# Fitting a minibinder to a DUF3597 domain

An oily surface with charged edges poses a chemical problem: a binder has to cover the nonpolar side chains while accommodating acids and bases that are already comfortable in water. The site here, on a bacterial DUF3597 domain-containing protein, is such a surface, and the binder is a helical protein of 90 residues.

Target sequence: MPAAGSAAPASGSVDVGAILDAAVKKSGQALNWKTSIVDLIKALGLDSSLQHRKELAQELGYTGDINDSATMNVWLHKQVIQKLKDSGGKLPAGL

Starting binder: MSEALRRRLLRERERVYERILRLGEELRRKYGEGSEEVVEEYKRLAEEVKEIAAREPLDVLSVIIFALIMQTSLVRLEEELERRRRERAQ

Structure prediction before any mutation:
Amino acid sequence: MPAAGSAAPASGSVDVGAILDAAVKKSGQALNWKTSIVDLIKALGLDSSLQHRKELAQELGYTGDINDSATMNVWLHKQVIQKLKDSGGKLPAGL
Amino acid sequence: MSEALRRRLLRERERVYERILRLGEELRRKYGEGSEEVVEEYKRLAEEVKEIAAREPLDVLSVIIFALIMQTSLVRLEEELERRRRERAQ
Repeated sequence: MPAAGSAAPASGSVDVGAILDAAVKKSGQALNWKTSIVDLIKALGLDSSLQHRKELAQELGYTGDINDSATMNVWLHKQVIQKLKDSGGKLPAGL
Repeated sequence: MSEALRRRLLRERERVYERILRLGEELRRKYGEGSEEVVEEYKRLAEEVKEIAAREPLDVLSVIIFALIMQTSLVRLEEELERRRRERAQ
């Protein structure tokens, strides 16, 4: 590995995209964590049920219609991705 | 947060921890002789992270972050074991 990242300890970021890809590979499932909150939660081995997603949405401050699960899921995915970035995680371009 | 959700989150966090320990043991068996010290250090660190997580406020996002941290440590363990395997093959 090249030494170009000698400042890497100071920047300390975690490659979240690579970790989620590895989790999907280990799971043996065709999970698309990049576009699906359901698949992201499944890749981490957590409860991906609709009820749990509604609970997550309420916890995160979702103000939309919780019975419009498609809109809710898109919002949830965006929020979780954003919080992973805020925690110092690196994600693929376009996320 | 309801008590039912709290109990569910506690169970999920414990299941994540148990799964990560199991996968670490699978890696020990896969890589064989010379891996035990690294795997035991990994298990000690995983337990410490779980203890730290138990002292933090519990919510759905914190369980997601815990799962990500545990998955990170597993990836790093496998990378280290693979590195040692390549060194033995030389």

Every structure and binding verdict here comes from computation rather than experiment. Each round mutates the reference, meaning the best binder so far, and mutated positions always belong to the binder.

## Helices 1 and 3 against the target

Round 1. Which way does predicted binding move with A to I at position 67?

Prediction: sharply downward. In the reference, this helix 3 alanine rests against target L44 and L46, but with isoleucine the binder cannot be placed reliably. The space probably has no room for a branched side chain.

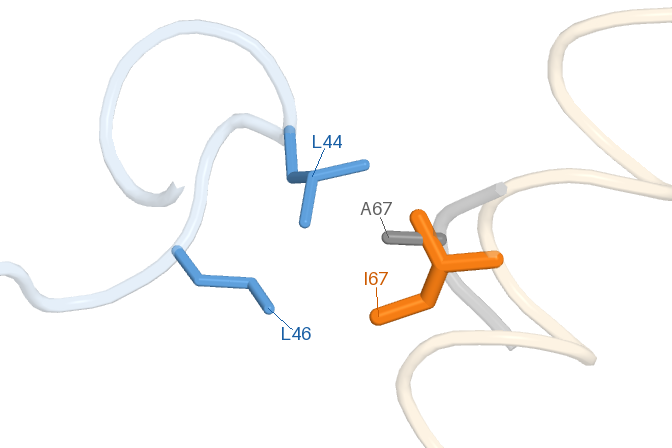
A to I at position 67, with the old side chain gray, the new one orange, and target L44 and L46 blue. Only one of the repeated predictions is pictured each time, with dashes for its possible hydrogen bonds; only those that persist from model to model count as bonds in the text.

Round 2. Is R to L at position 13 expected to make the binder stickier?

Prediction: no, less sticky. This helix 1 arginine has no lasting contact with the target, and the variant's placement is uncertain, so contacts do not explain the loss.

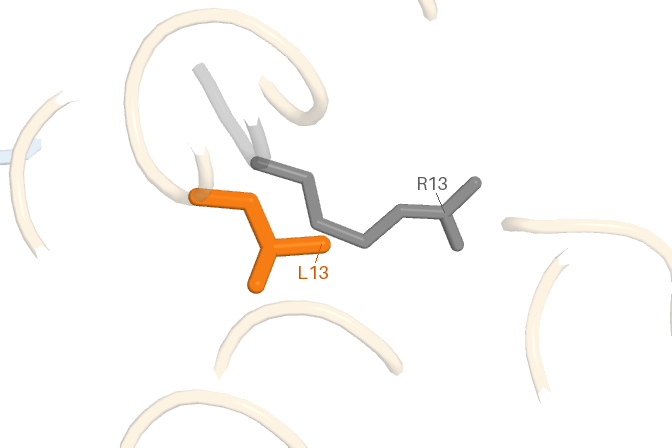
R to L at position 13, overlaid on the reference pose, with no target residue near enough to draw.

Round 3. Does E to H at position 12 give a better, worse or equivalent modelled binder?

Prediction: worse. The helix 1 glutamate lies against target L46 and D47 and hydrogen bonds to the D47 backbone, despite their like charges. Histidine yields no dependable complex, perhaps because it cannot reproduce that bond.

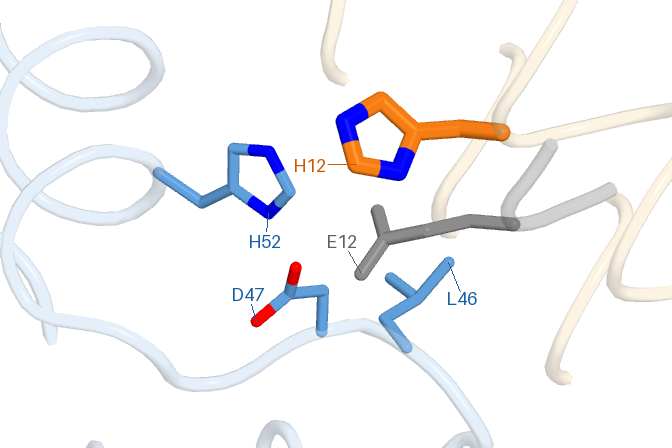
E to H at position 12, beside target L46, D47 and H52.

Round 4. Is predicted affinity gained or lost with Q to M at position 71 plus E to R at position 78?

Prediction: lost, by a wide margin. On helix 3, Q71 meets target I19 and A23, while E78 forms a salt bridge with target K26. The variant has no convincing pose. Arginine may repel that lysine, but this round cannot separate the mutations.

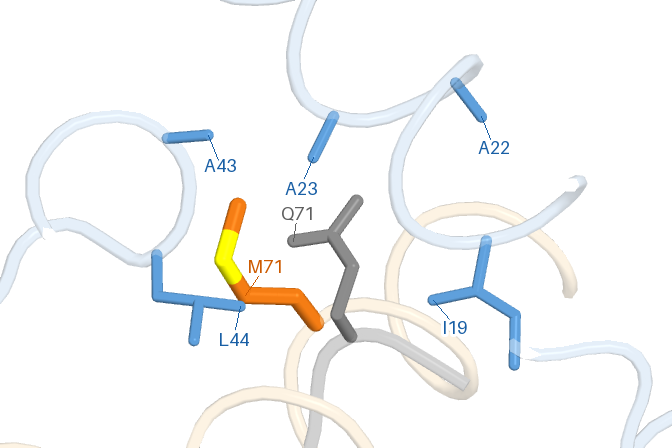
Q to M at position 71, with target I19, A22, A23, A43 and L44.

Round 5. True or false: L to V at both positions 9 and 61 loosens predicted binding.

Prediction: true, greatly. Binder L9 on helix 1 grazes target H52, and L61 on helix 3 leans on target K83. With valines, the docking becomes uncertain. Shorter reach at either position could be responsible.

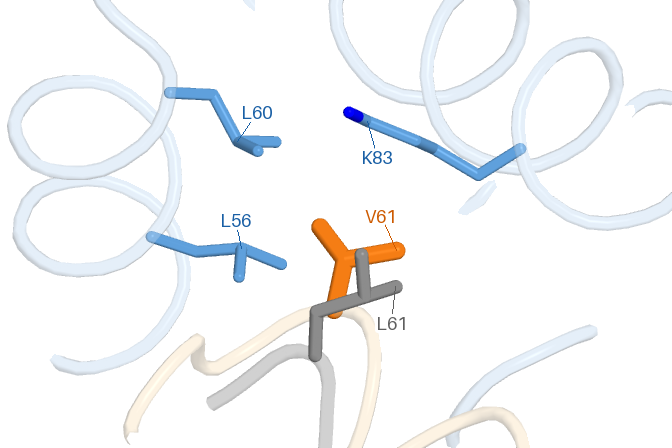
L to V at position 61, with target L56, L60 and K83.

## The acidic edge and its neighboring leucines

Round 6. In which direction does R to K at position 8 take computed binding?

Prediction: strongly upward, and this variant becomes the reference. The helix 1 arginine pairs with target E55. Lysine keeps that salt bridge, adds another to target D47, and both touches and hydrogen bonds to target H52. Its compact charged tip seems to fit better between the acids. Elsewhere, binder D59 loses its close approach to the like-charged target E59, and binder V60 and L61 reach target L60.

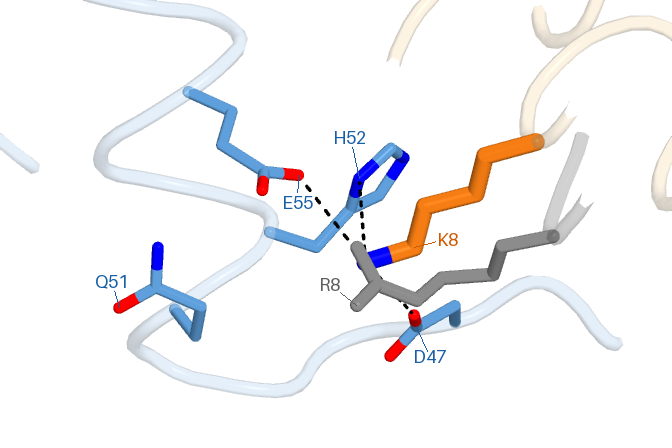
R to K at position 8, among target D47, Q51, H52 and E55.

Round 7. Does A to M at position 67 make the modelled binder stickier?

Prediction: no, far less sticky. Alanine's fit against target L44 and L46 gives way to an unreliable pose. Flexible methionine fares badly just as branched isoleucine does, suggesting that size is the obstacle.

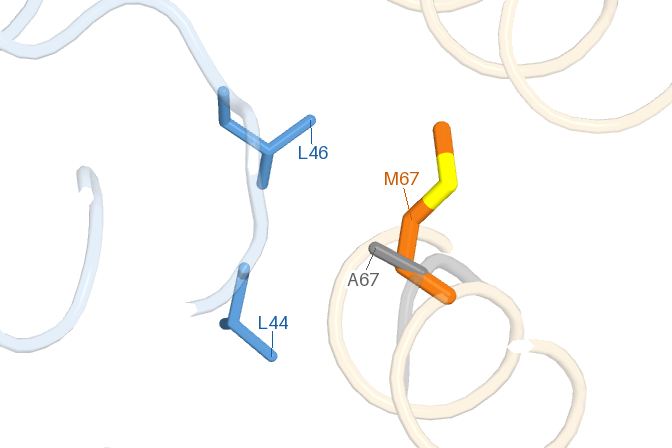
A to M at position 67, facing target L44 and L46.

Round 8. Better, worse or equivalent: how is D to E at position 59 expected to bind?

Prediction: far worse. In the current reference, this loop aspartate forms a salt bridge with target K83. The longer glutamate instead sits against target E59, where repulsion is likely. The binder shifts, and its K8 loses the salt bridge to target E55.

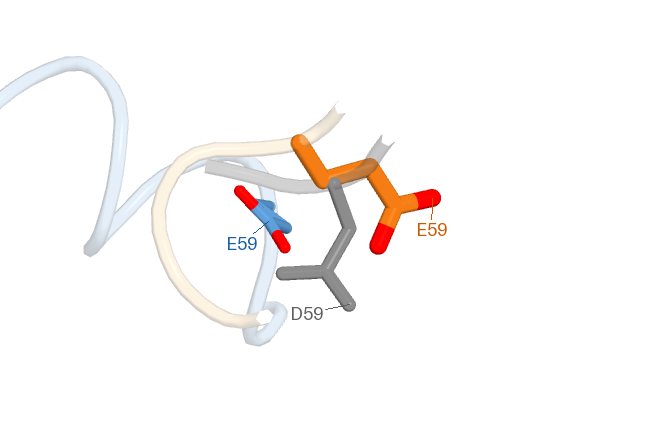
D to E at position 59 near target E59, with the old binder overlaid on the new pose.

Round 9. Does E to N at position 12 gain or lose predicted affinity?

Prediction: it loses a great deal. Binder E12 now hydrogen bonds to target H52 as well as the D47 backbone, and asparagine leaves no trustworthy complex. Together with the histidine result, this suggests that glutamate's reach, charge or both matter.

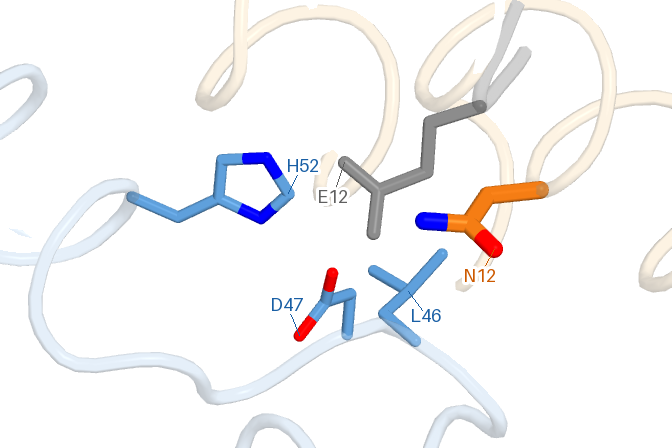
E to N at position 12, beside target L46, D47 and H52.

Round 10. True or false: D to S at position 59 weakens computed binding.

Prediction: false, it binds more tightly, and serine is carried forward. The salt bridge to target K83 disappears, and serine only brushes target E59. In the shifted pose, binder V60 trades target L60 for E55 and L56, while binder K8 lets go of target E55. A small neutral residue may suit this acidic neighborhood better than either acid does.

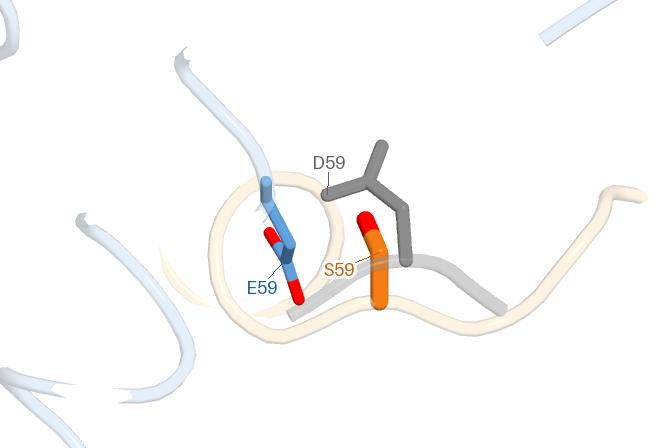
D to S at position 59 near target E59, with the old binder overlaid on the new pose.

## The nonpolar patch and helix 2

Round 11. Where does predicted binding go with E to I at position 41 plus L to F at position 68?

Prediction: upward, and both mutations enter the reference. Position 41 on helix 2 makes no stable target contact with either side chain. On helix 3, leucine touches target V16, I19 and L84, and phenylalanine extends this to V14, L20 and G89. The broad ring plausibly covers the patch more fully, though this round alone cannot assign credit.

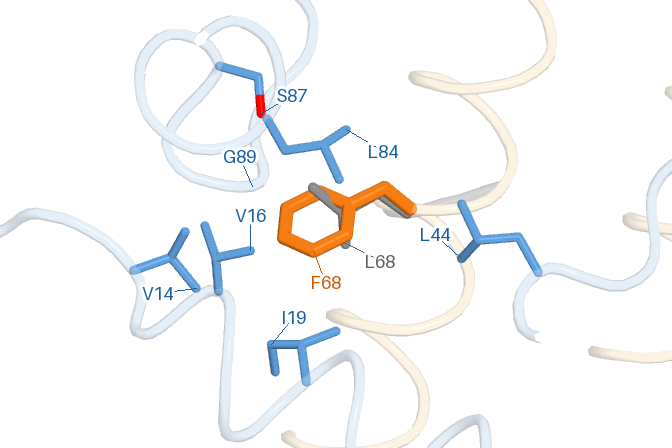
L to F at position 68, with target V14, V16, I19, L44, L84, S87 and G89.

Round 12. Should we expect a stickier binder from I to R at position 52?

Prediction: no, about equally sticky, so isoleucine stays. From helix 2, both side chains lie against target L91. Arginine adds a hydrogen bond to the backbone of target A93, a gain perhaps offset by the cost of drawing a charge out of water.

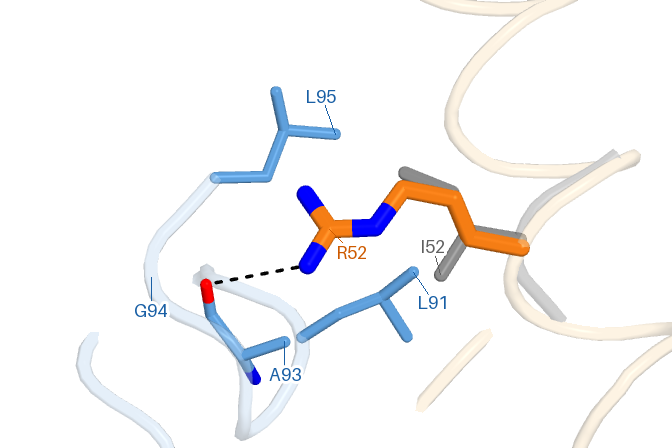
I to R at position 52, with target L91, A93, G94 and L95.

Round 13. Is the modelled binder better, worse or equivalent with R to E at position 19 plus F to S at position 68?

Prediction: far worse. Position 19 on helix 1 has no consistent target partner before or after. Serine at 68 only skims target I19, L44 and L84, and binder V49 loses contact with target L91. Removing the ring is the likelier cause, although the charge reversal may contribute.

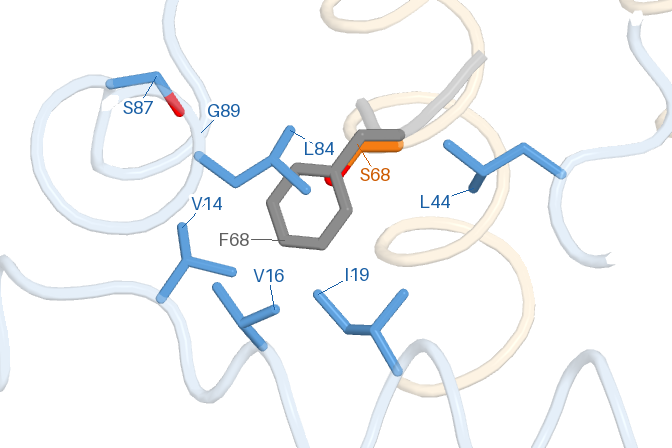
F to S at position 68, with target V14, V16, I19, L44, L84, S87 and G89.

Round 14. Does computed affinity rise or fall with I to E at position 41?

Prediction: it stays about level, and the reference keeps isoleucine. Neither side chain engages the target steadily. Because this undoes half of round 11 with little effect, it points to F68 as the source of that gain.

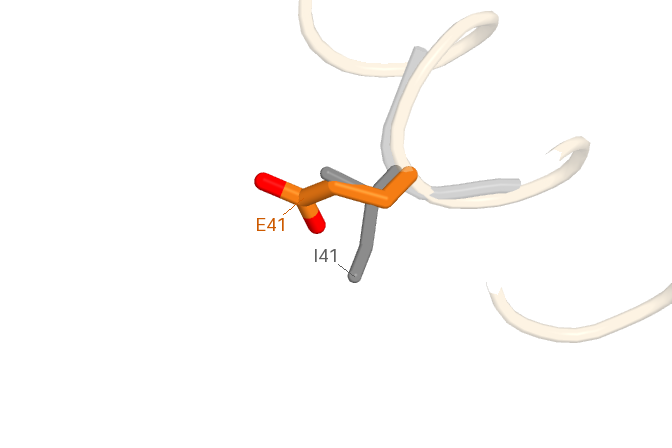
I to E at position 41, with no target residue near enough to draw.

## Along helix 3

Round 15. True or false: Q to D at position 71 loosens predicted binding.

Prediction: false, binding is roughly equal, and glutamine stays. Its packing against target I19 and A23 gives way to glancing contacts with those residues and with target A43 and L44. That packing apparently contributes little.

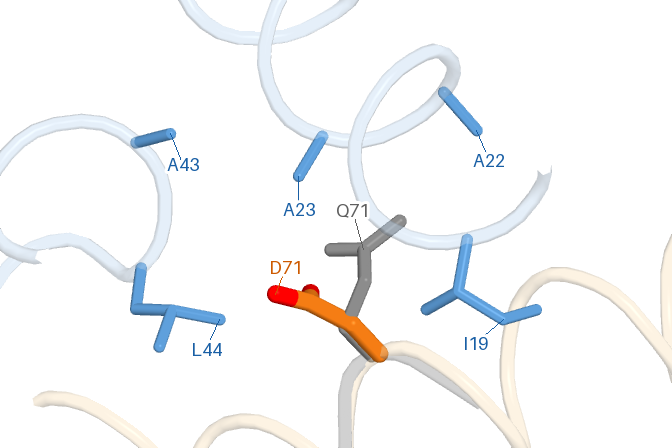
Q to D at position 71, with target I19, A22, A23, A43 and L44.

Round 16. Which way does L to V at position 74 move modelled binding?

Prediction: neither way appreciably, so leucine remains. It only grazes target K26, and valine has no regular contact, so there is probably little to lose.

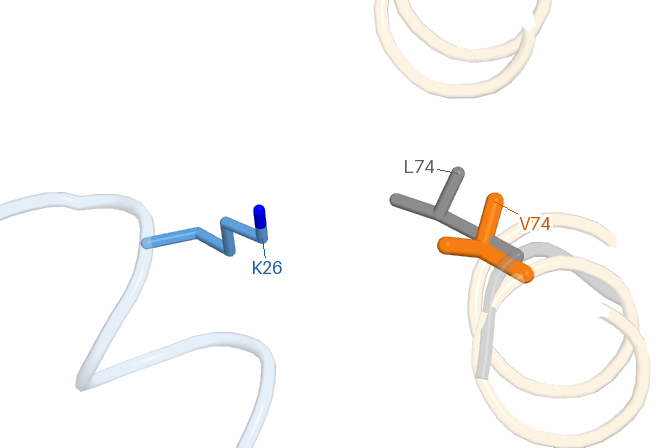
L to V at position 74, near target K26.

Round 17. Is I to V at position 65 predicted to make the binder stickier?

Prediction: no, about as sticky, and the reference is unchanged. Both side chains just reach target L84 and S87, which suggests that isoleucine's extra carbon does little.

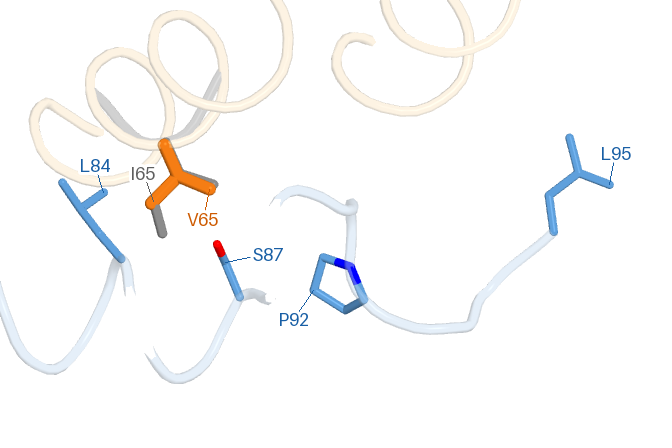
I to V at position 65, with target L84, S87, P92 and L95.

## What this target wants from a binder

The best design overall comes from round 11 and carries K8, I41, S59 and F68. Its interface is modelled with confidence, and its predicted binding is far better than the starting binder's.

Final binder: MSEALRRKLLRERERVYERILRLGEELRRKYGEGSEEVVEIYKRLAEEVKEIAAREPLSVLSVIIFAFIMQTSLVRLEEELERRRRERAQ

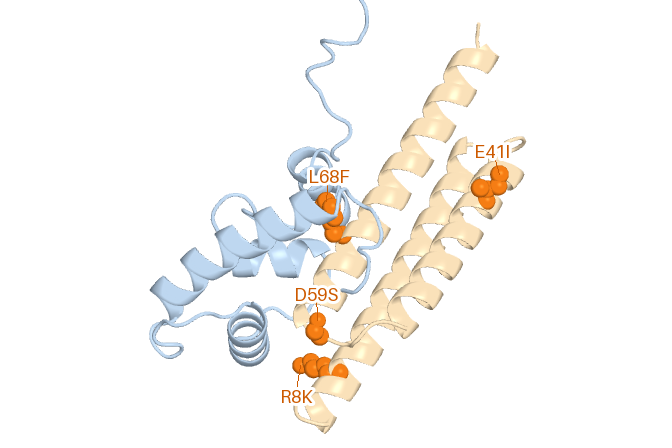
The whole final complex, with the target pale blue, the binder pale orange, and side chains that differ from the start as orange spheres.

The predictions favor a nonpolar face on helix 3 with carefully matched sizes: a large aromatic at position 68 for the patch around target V16, I19 and L84, and a small alanine at 67 against target L44 and L46. Binder V60, L61, V63, I64 and I69 extend that face, while V49 and I52 on helix 2 cover target L91.

At the charged edges, they favor lysine at 8 and glutamate at 12 near target D47 and H52, and a small neutral serine at 59 near target E59. Binder positions 41, 52, 65, 71 and 74 each tolerate the single substitution tried.

They argue against bulk at 67, an acid at 59 (especially glutamate), histidine or asparagine at 12, and leucine at 13. Serine at 68, shortening binder L9 and L61, and reversing the charge of binder E78 opposite target K26 also look risky, though that evidence comes only from paired mutations.